Student: Which surface of the target does this binder cover?

Tutor: A patch made largely of loops and an adjoining helix on OLC1v1001525C1, a protein from Oldenlandia corymbosa var. corymbosa. The 94-residue minibinder lays two helices across it. Every structure and outcome here is computed, and none comes from an assay.

Student: The target sequence is: MFYDNFTYTHTHDGAKDNLNMKGSFSHDVKVKVPAAEAWKVYGTLRLSEVVRQRLPNVLSRLDVLEGDGGPGTKMHLVYPPGNPLGSLKEEFLVVDDQTMTKITQVYEGGYLNFGITLYRVTFRVVPDPEDDRGCTVKCTLDYEIREDSMANAGFVSIKALSYVMDAANDYLLSSSGVTN

The starting binder, our first template, is: MSRRERLEELERLLDRILRNFRRFLRDFRRFLRDMLDYLREVVENPGDFDEEDVEIQLDLYQDTFENLVRNFIDMVRRFFRLLREYIRERRRRR

Predicted structure:
Amino acid sequence: MFYDNFTYTHTHDGAKDNLNMKGSFSHDVKVKVPAAEAWKVYGTLRLSEVVRQRLPNVLSRLDVLEGDGGPGTKMHLVYPPGNPLGSLKEEFLVVDDQTMTKITQVYEGGYLNFGITLYRVTFRVVPDPEDDRGCTVKCTLDYEIREDSMANAGFVSIKALSYVMDAANDYLLSSSGVTN
Amino acid sequence: MSRRERLEELERLLDRILRNFRRFLRDFRRFLRDMLDYLREVVENPGDFDEEDVEIQLDLYQDTFENLVRNFIDMVRRFFRLLREYIRERRRRR
């Protein structure tokens, strides 16, 4: 048995500018696997392997520059030819097994070339309080952008991350033995 | 803030938005070119593309397209709001 619930929200705070504006997206999906099992994917480099194998049209390459999946790990993401984002580098700022929380941040290229001054993704795996075989994977995308580049905020979207989560969750369901 | 200082601030804000429009048009044109190049490849080489992968890419292009248009409209609204304020301030006591 499986079911798929997700939540998508977007907030944008146009506070008085010191030339930067902030935005945030959220996407939460329930998954019929134990939280610990989901964390083995979201909290490790297994997530990147799933993306490489299942989403080649979203990312052409996904390379580990440094680290083993823990805090300080650096990744190089390369988009398909012609994609205006080109490539970017991100660092895993937080990978906390106790809270099942992972925070990544872009430090070079991609979104930073469009006036986006902060691009941060948080994954958090939360056990389902009513079903020990289930969890919720929560994703938050936080960004800041220079006011003179606000028209480019449209390049920031959680949609690609929702596809990453779909692929990871499908992988989890297929490997858990609860699917066909 | 004096009337003159306020007028100068509004002029600076309007100029920044105009520069953002110019950057946006360049980036939007590149986005459209890339999207249309992809669509041409899919149409001309249907056997080279997995149907599910095409649907994902179309969904991502649509999402980005809609977001860029919405944010541009918001910037247009902001520009004219500031422009009206500038014109009103310019006409005060004159």

Each round edits the template, the best design so far. True or false: L60Y is predicted to bind less tightly than the template.

Tutor: True, far less tightly. In the binder's second helix, L60 nestles against target K159, A160 and Y163. With tyrosine, no reliable binding arrangement emerges, perhaps because the ring is too large for that space.

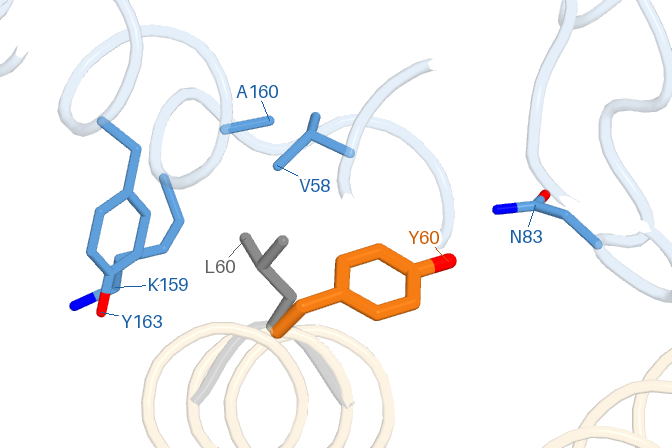
L60Y overlaid on the earlier pose near target K159, A160 and Y163, with the old side chain gray, the new one orange and target residues blue. Dashes in these pictures mark polar contacts in a single prediction; the text goes by what most predictions agree on, which may be fewer bonds.

Student: Does D59Y+D63H strengthen the predicted hold on the target?

Tutor: No, it gets much weaker. In the second helix, D59 forms a salt bridge with target K159 and a hydrogen bond with Y163, while D63 hydrogen-bonds to target S157. The variant has no dependable placement. Removing both negative charges beside a lysine could be responsible, as could adding two rings.

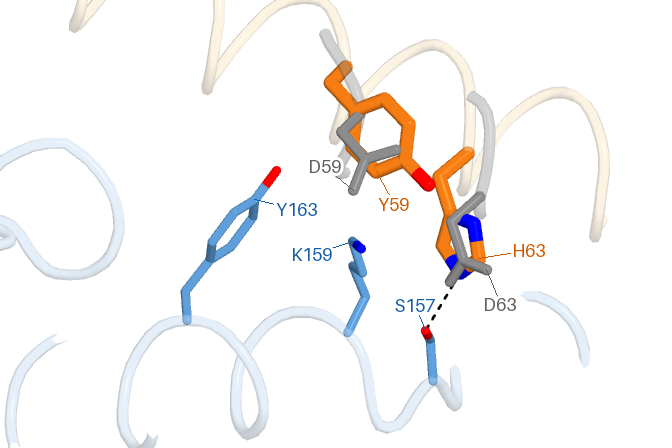
D59Y+D63H beside target S157, K159 and Y163.

Student: Briefly: R23Q+N71P and predicted binding?

Tutor: They impair it severely. R23, in the first helix, makes a salt bridge with target D148, and N71, in the second, rests against target A151 and A153. Glutamine lacks the charge and proline tends to break helices, so either may explain why the complex becomes uncertain.

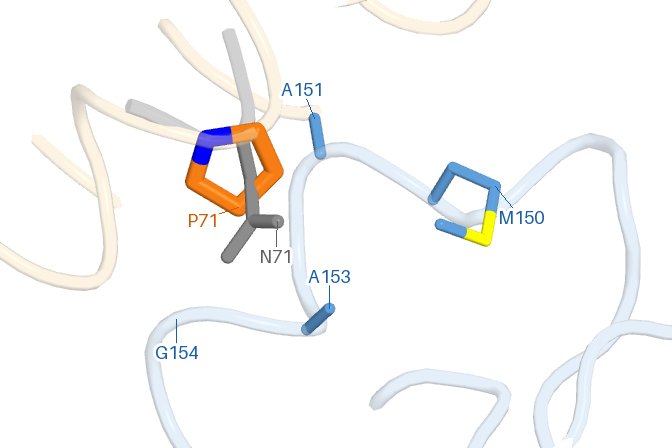
N71P near target M150, A151, A153 and G154.

Student: Does D50P+D63E compromise predicted recognition?

Tutor: Yes, it is compromised, with no trustworthy arrangement left. Binder loop residue D50 has no lasting target contact. Glutamate keeps D63's charge but may overshoot target S157, or proline may distort the loop.

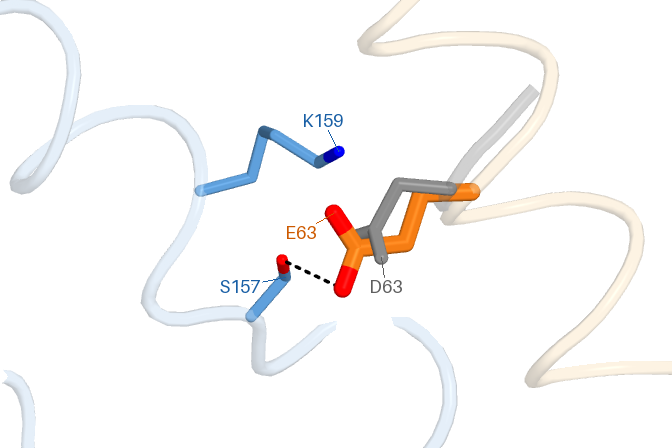
D63E beside target S157 and K159.

Student: Does N71W favour predicted binding or disfavour it?

Tutor: Disfavours it, and the binder's placement becomes unclear. N71 lies close against target A151 and A153, so tryptophan probably lacks room.

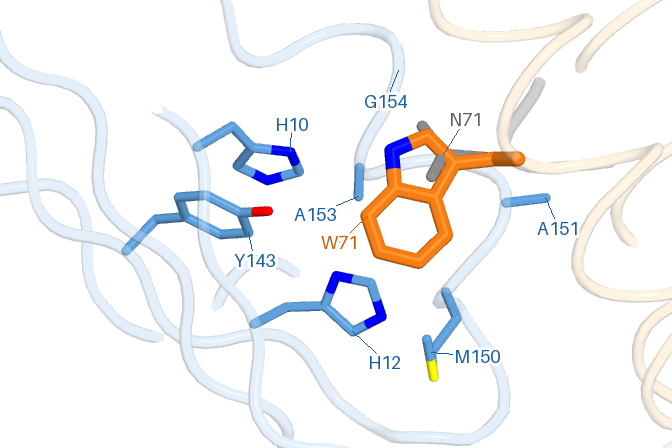
N71W near target M150, A151, A153 and G154.

Student: True or false: F31V is expected to bind less tightly than the template.

Tutor: True. F31, in the first helix, only grazes target P84 and F155, yet valine leaves no convincing complex. Such light contact hardly explains the loss, though the ring may also support the binder's fold.

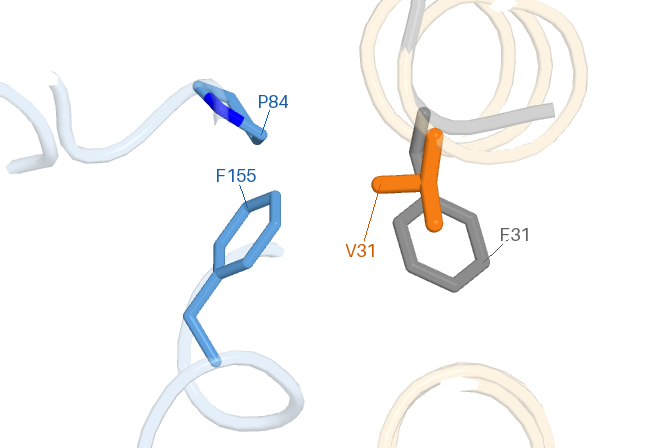
F31V near target P84 and F155.

Student: Does D59L+L68V strengthen modelled binding?

Tutor: No, it stays roughly level, so the template stands. L59 loses the salt bridge to target K159 and just brushes Y163. V68, also in the second helix, still meets target G154 and F155. Binder N20 gains hydrogen bonds to the target backbone, which may compensate, but the salt bridge seems dispensable here.

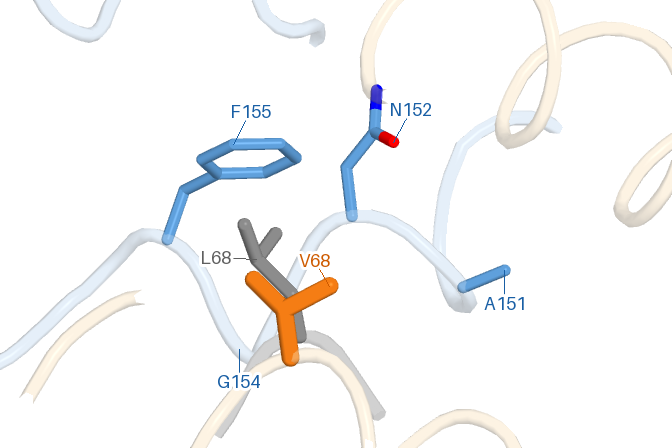
L68V beside target G154 and F155.

Student: Briefly: N67H+N71Y and predicted binding?

Tutor: They impair it, leaving the arrangement unresolved. N67 sits against target G154, one helical turn from binder N71. Two rings may crowd this stretch of target backbone, though their effects can't be separated.

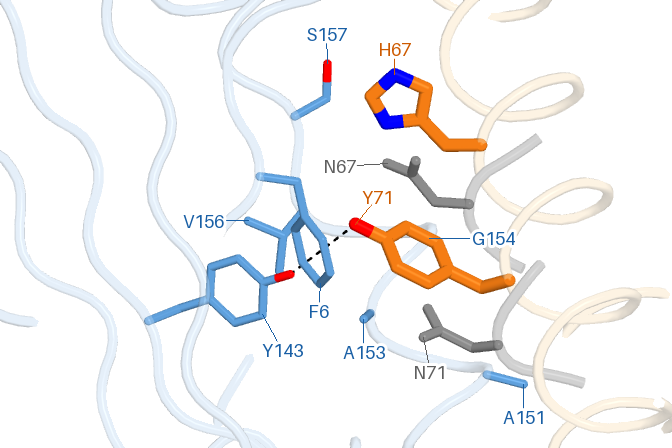
N67H+N71Y near target A151, A153, G154 and V156.

Student: Does N67F compromise expected recognition?

Tutor: Yes, badly, and no credible placement remains. Target G154 has no side chain, so the binder's helix can approach closely. Phenylalanine plausibly obstructs that approach.

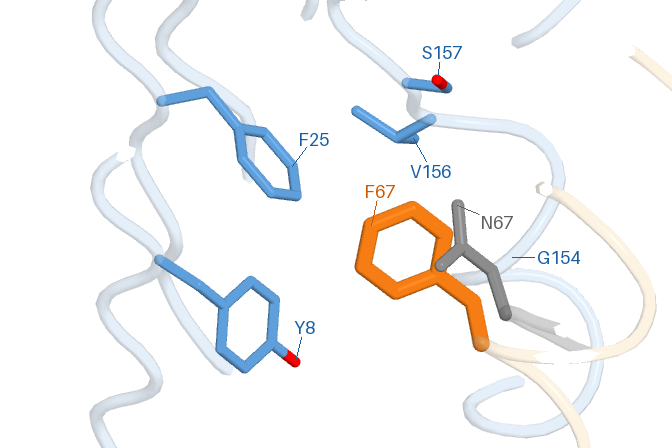
N67F near target G154, V156 and S157.

Student: Does R30E+N71Q favour modelled binding or disfavour it?

Tutor: Disfavours it, with the complex poorly defined. R30, in the first helix, only skims target P84. Reversing its charge could matter, as could lengthening binder N71 beside target A151 and A153.

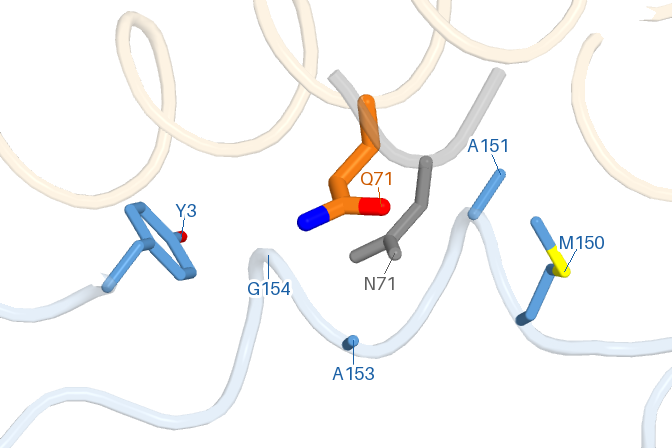
N71Q near target A151, A153 and G154.

Student: True or false: N71S is predicted to bind less tightly than the template.

Tutor: False; it binds far more tightly in the prediction and becomes the template. Where asparagine simply rested against target A151 and A153, serine hydrogen-bonds to the backbone of A151 and G154. Binder D27 also gains contact with target F155, and binder D34 with N83 and P84. A short hydroxyl side chain seems to let the binder settle in, which fits the losses with larger residues here.

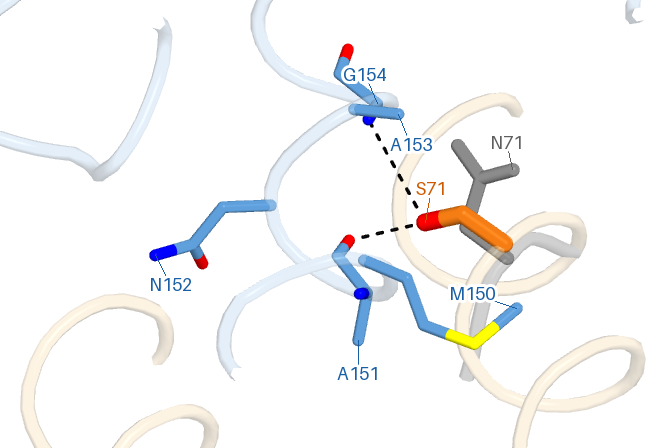
N71S beside target A151, N152, A153 and G154.

Student: Does N20A+D53L strengthen the predicted hold?

Tutor: Yes, and both edits carry forward. In the first helix, A20 has less contact with target D148 than asparagine had. In the second, L53 gives up aspartate's hydrogen bond to target N57 but lies against both P56 and N57, while binder Q57 now hydrogen-bonds to that asparagine. Leucine against proline is a plausible hydrophobic gain, though neither edit is isolated.

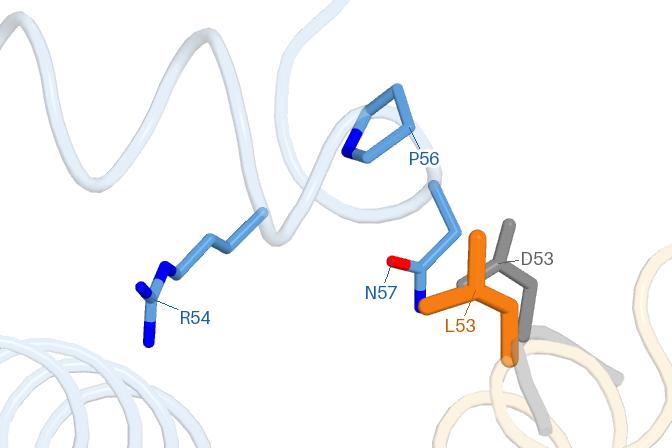
D53L near target R54, P56 and N57.

Student: Briefly: M35A and predicted binding?

Tutor: No real effect, so we keep M35. Neither side chain at this first-helix position makes steady contact with the target.

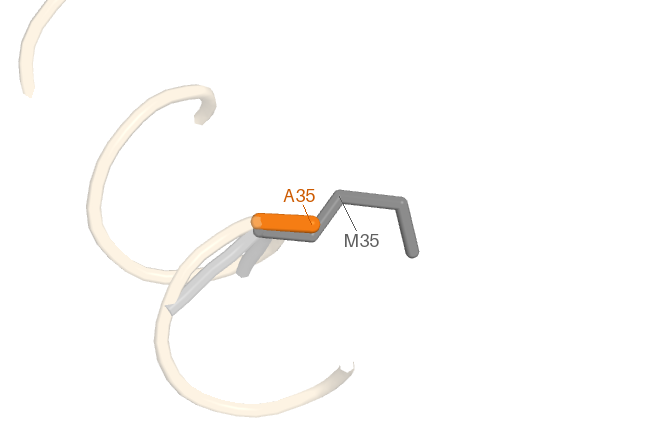
M35A, with no target residue close enough to draw.

Student: Does R30E alone compromise modelled recognition?

Tutor: No, it is essentially unaffected, and R30 stays. In this template the arginine hydrogen-bonds to the backbone of target P84, which glutamate hardly reaches, so that bond seems to add little. This casts suspicion on N71Q in the earlier pair, although the template has since changed.

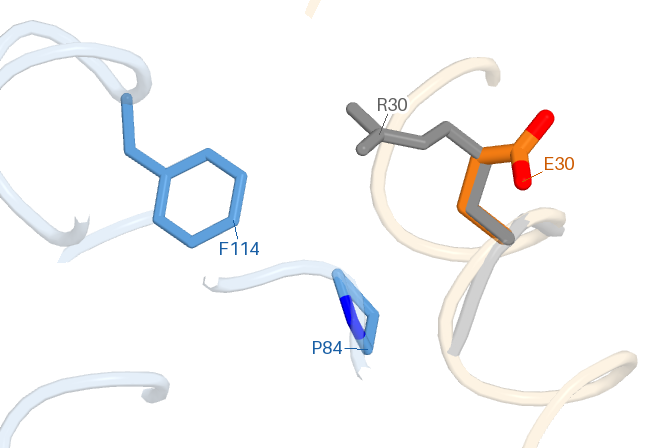
R30E near target P84 and F114.

Student: Does L13R+Q57M favour predicted binding or disfavour it?

Tutor: Favours it, and both join the template. L13, in the first helix, had no steady target contact, whereas arginine forms a salt bridge with target E147 and a hydrogen bond with Y8. Binder M57 trades glutamine's hydrogen bond for close contact with target N57 and V58. Meanwhile binder R78 loses its salt bridge to E147. Either the new charge pairing or the added nonpolar contact could account for the gain.

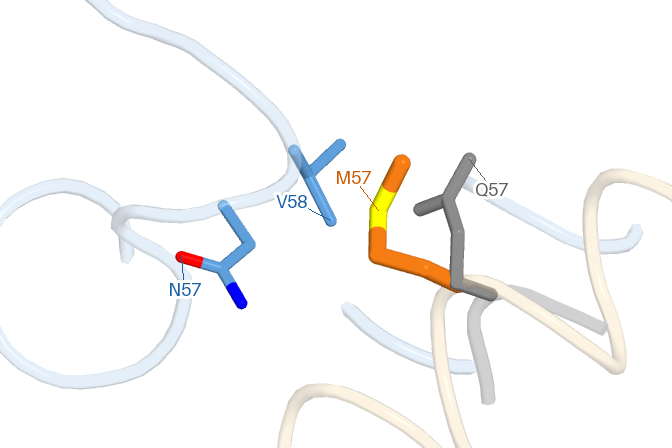
Q57M beside target N57 and V58.

Student: True or false: F24W+L53N is expected to bind less tightly than the template.

Tutor: True, by a wide margin. W24, in the first helix, still touches target A151, while N53 keeps target P56 but loses N57. Binder R16 and I17 also lose their close fit against target E147. The larger ring may displace the helix, or the polar residue may cover the loop less well than leucine.

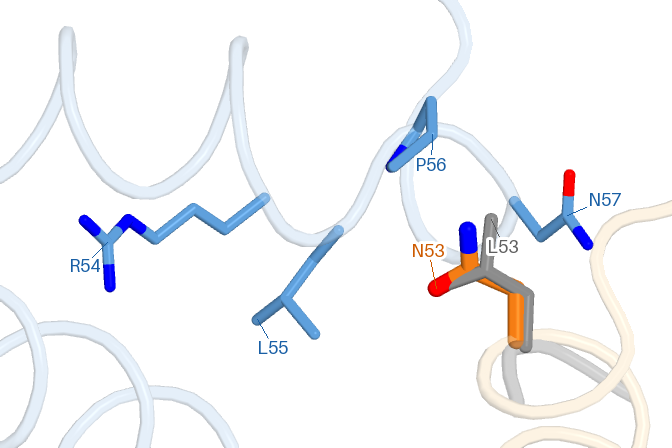
L53N near target P56 and N57.

Student: Does F49Y strengthen modelled binding?

Tutor: No, it gets weaker. This binder loop position has no steady target contact with either ring. Binder R16 and I17 lose close contact with target E147, while binder R78 regains its salt bridge there. The local contacts don't explain the result.

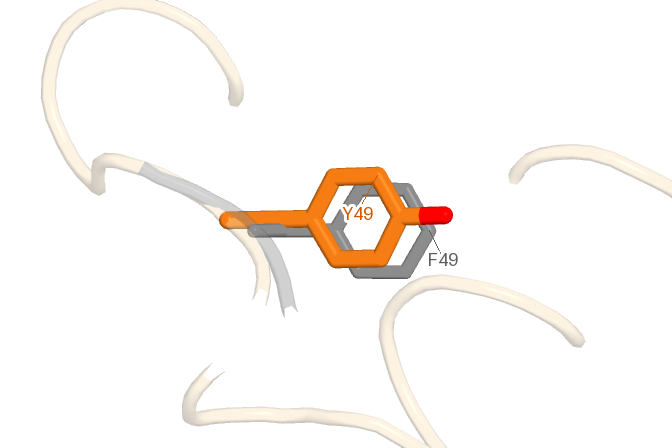
F49Y, with no target residue close enough to draw.

Student: Briefly: M57H+L68I and predicted binding?

Tutor: They impair it greatly. Binder H57 loses target V58 and scarcely reaches N57, and binder R13 loses its salt bridge to target E147. I68 still meets target G154 and F155. Since valine was tolerated at 68 in an earlier pair, histidine is the likelier cause, but that remains an inference.

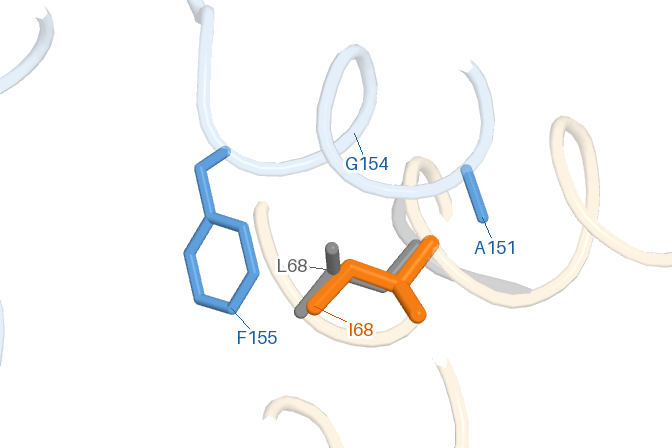
L68I near target A151, G154 and F155.

Student: Which design comes out best overall?

Tutor: The one carrying L13R+N20A+D53L+Q57M+N71S, predicted to bind far better than the start, with a confidently modelled interface.

Its sequence is: MSRRERLEELERRLDRILRAFRRFLRDFRRFLRDMLDYLREVVENPGDFDEELVEIMLDLYQDTFENLVRSFIDMVRRFFRLLREYIRERRRRR

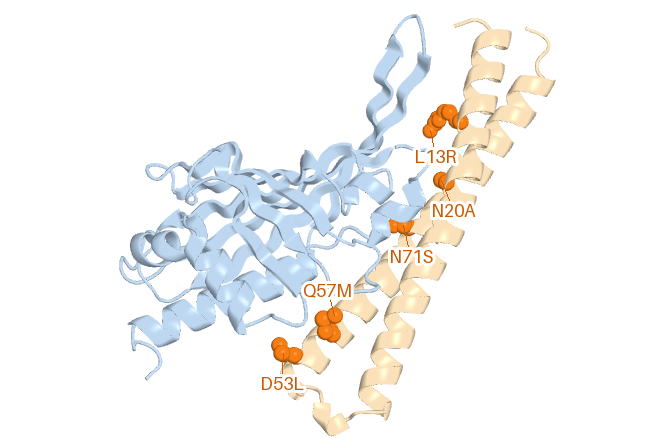
The final complex, with the target pale blue, the binder pale orange and the side chains changed from the start as orange spheres.

Student: So what does this target want from a binder?

Tutor: The predictions favour a close fit along target residues 147 to 155. The clearest preference is serine at binder position 71, small enough to approach the backbone and hydrogen-bond to it. Nearby, binder N67 and L68 cover target G154 and F155, while binder F24 and M75 flank A151. Binder L60 fits against target K159, A160 and Y163, and binder F31 is worth keeping beside F155.

Toward the edges, the best design offers arginines at 13, 16 and 23 to target E147 and D148, a small alanine at 20, and nonpolar L53 and M57 to target residues 56 to 58. It also keeps D63 beside target S157. Support for these choices comes from paired edits or modelled contacts alone. Binder positions 30 and 35 look tolerant, and 59 may be too.

The predictions argue against aromatic replacements at binder positions 60, 67 and 71, and proline within a contacting helix is suspect. They also favour keeping binder F49, since even a residue with no steady target contact can affect modelled binding.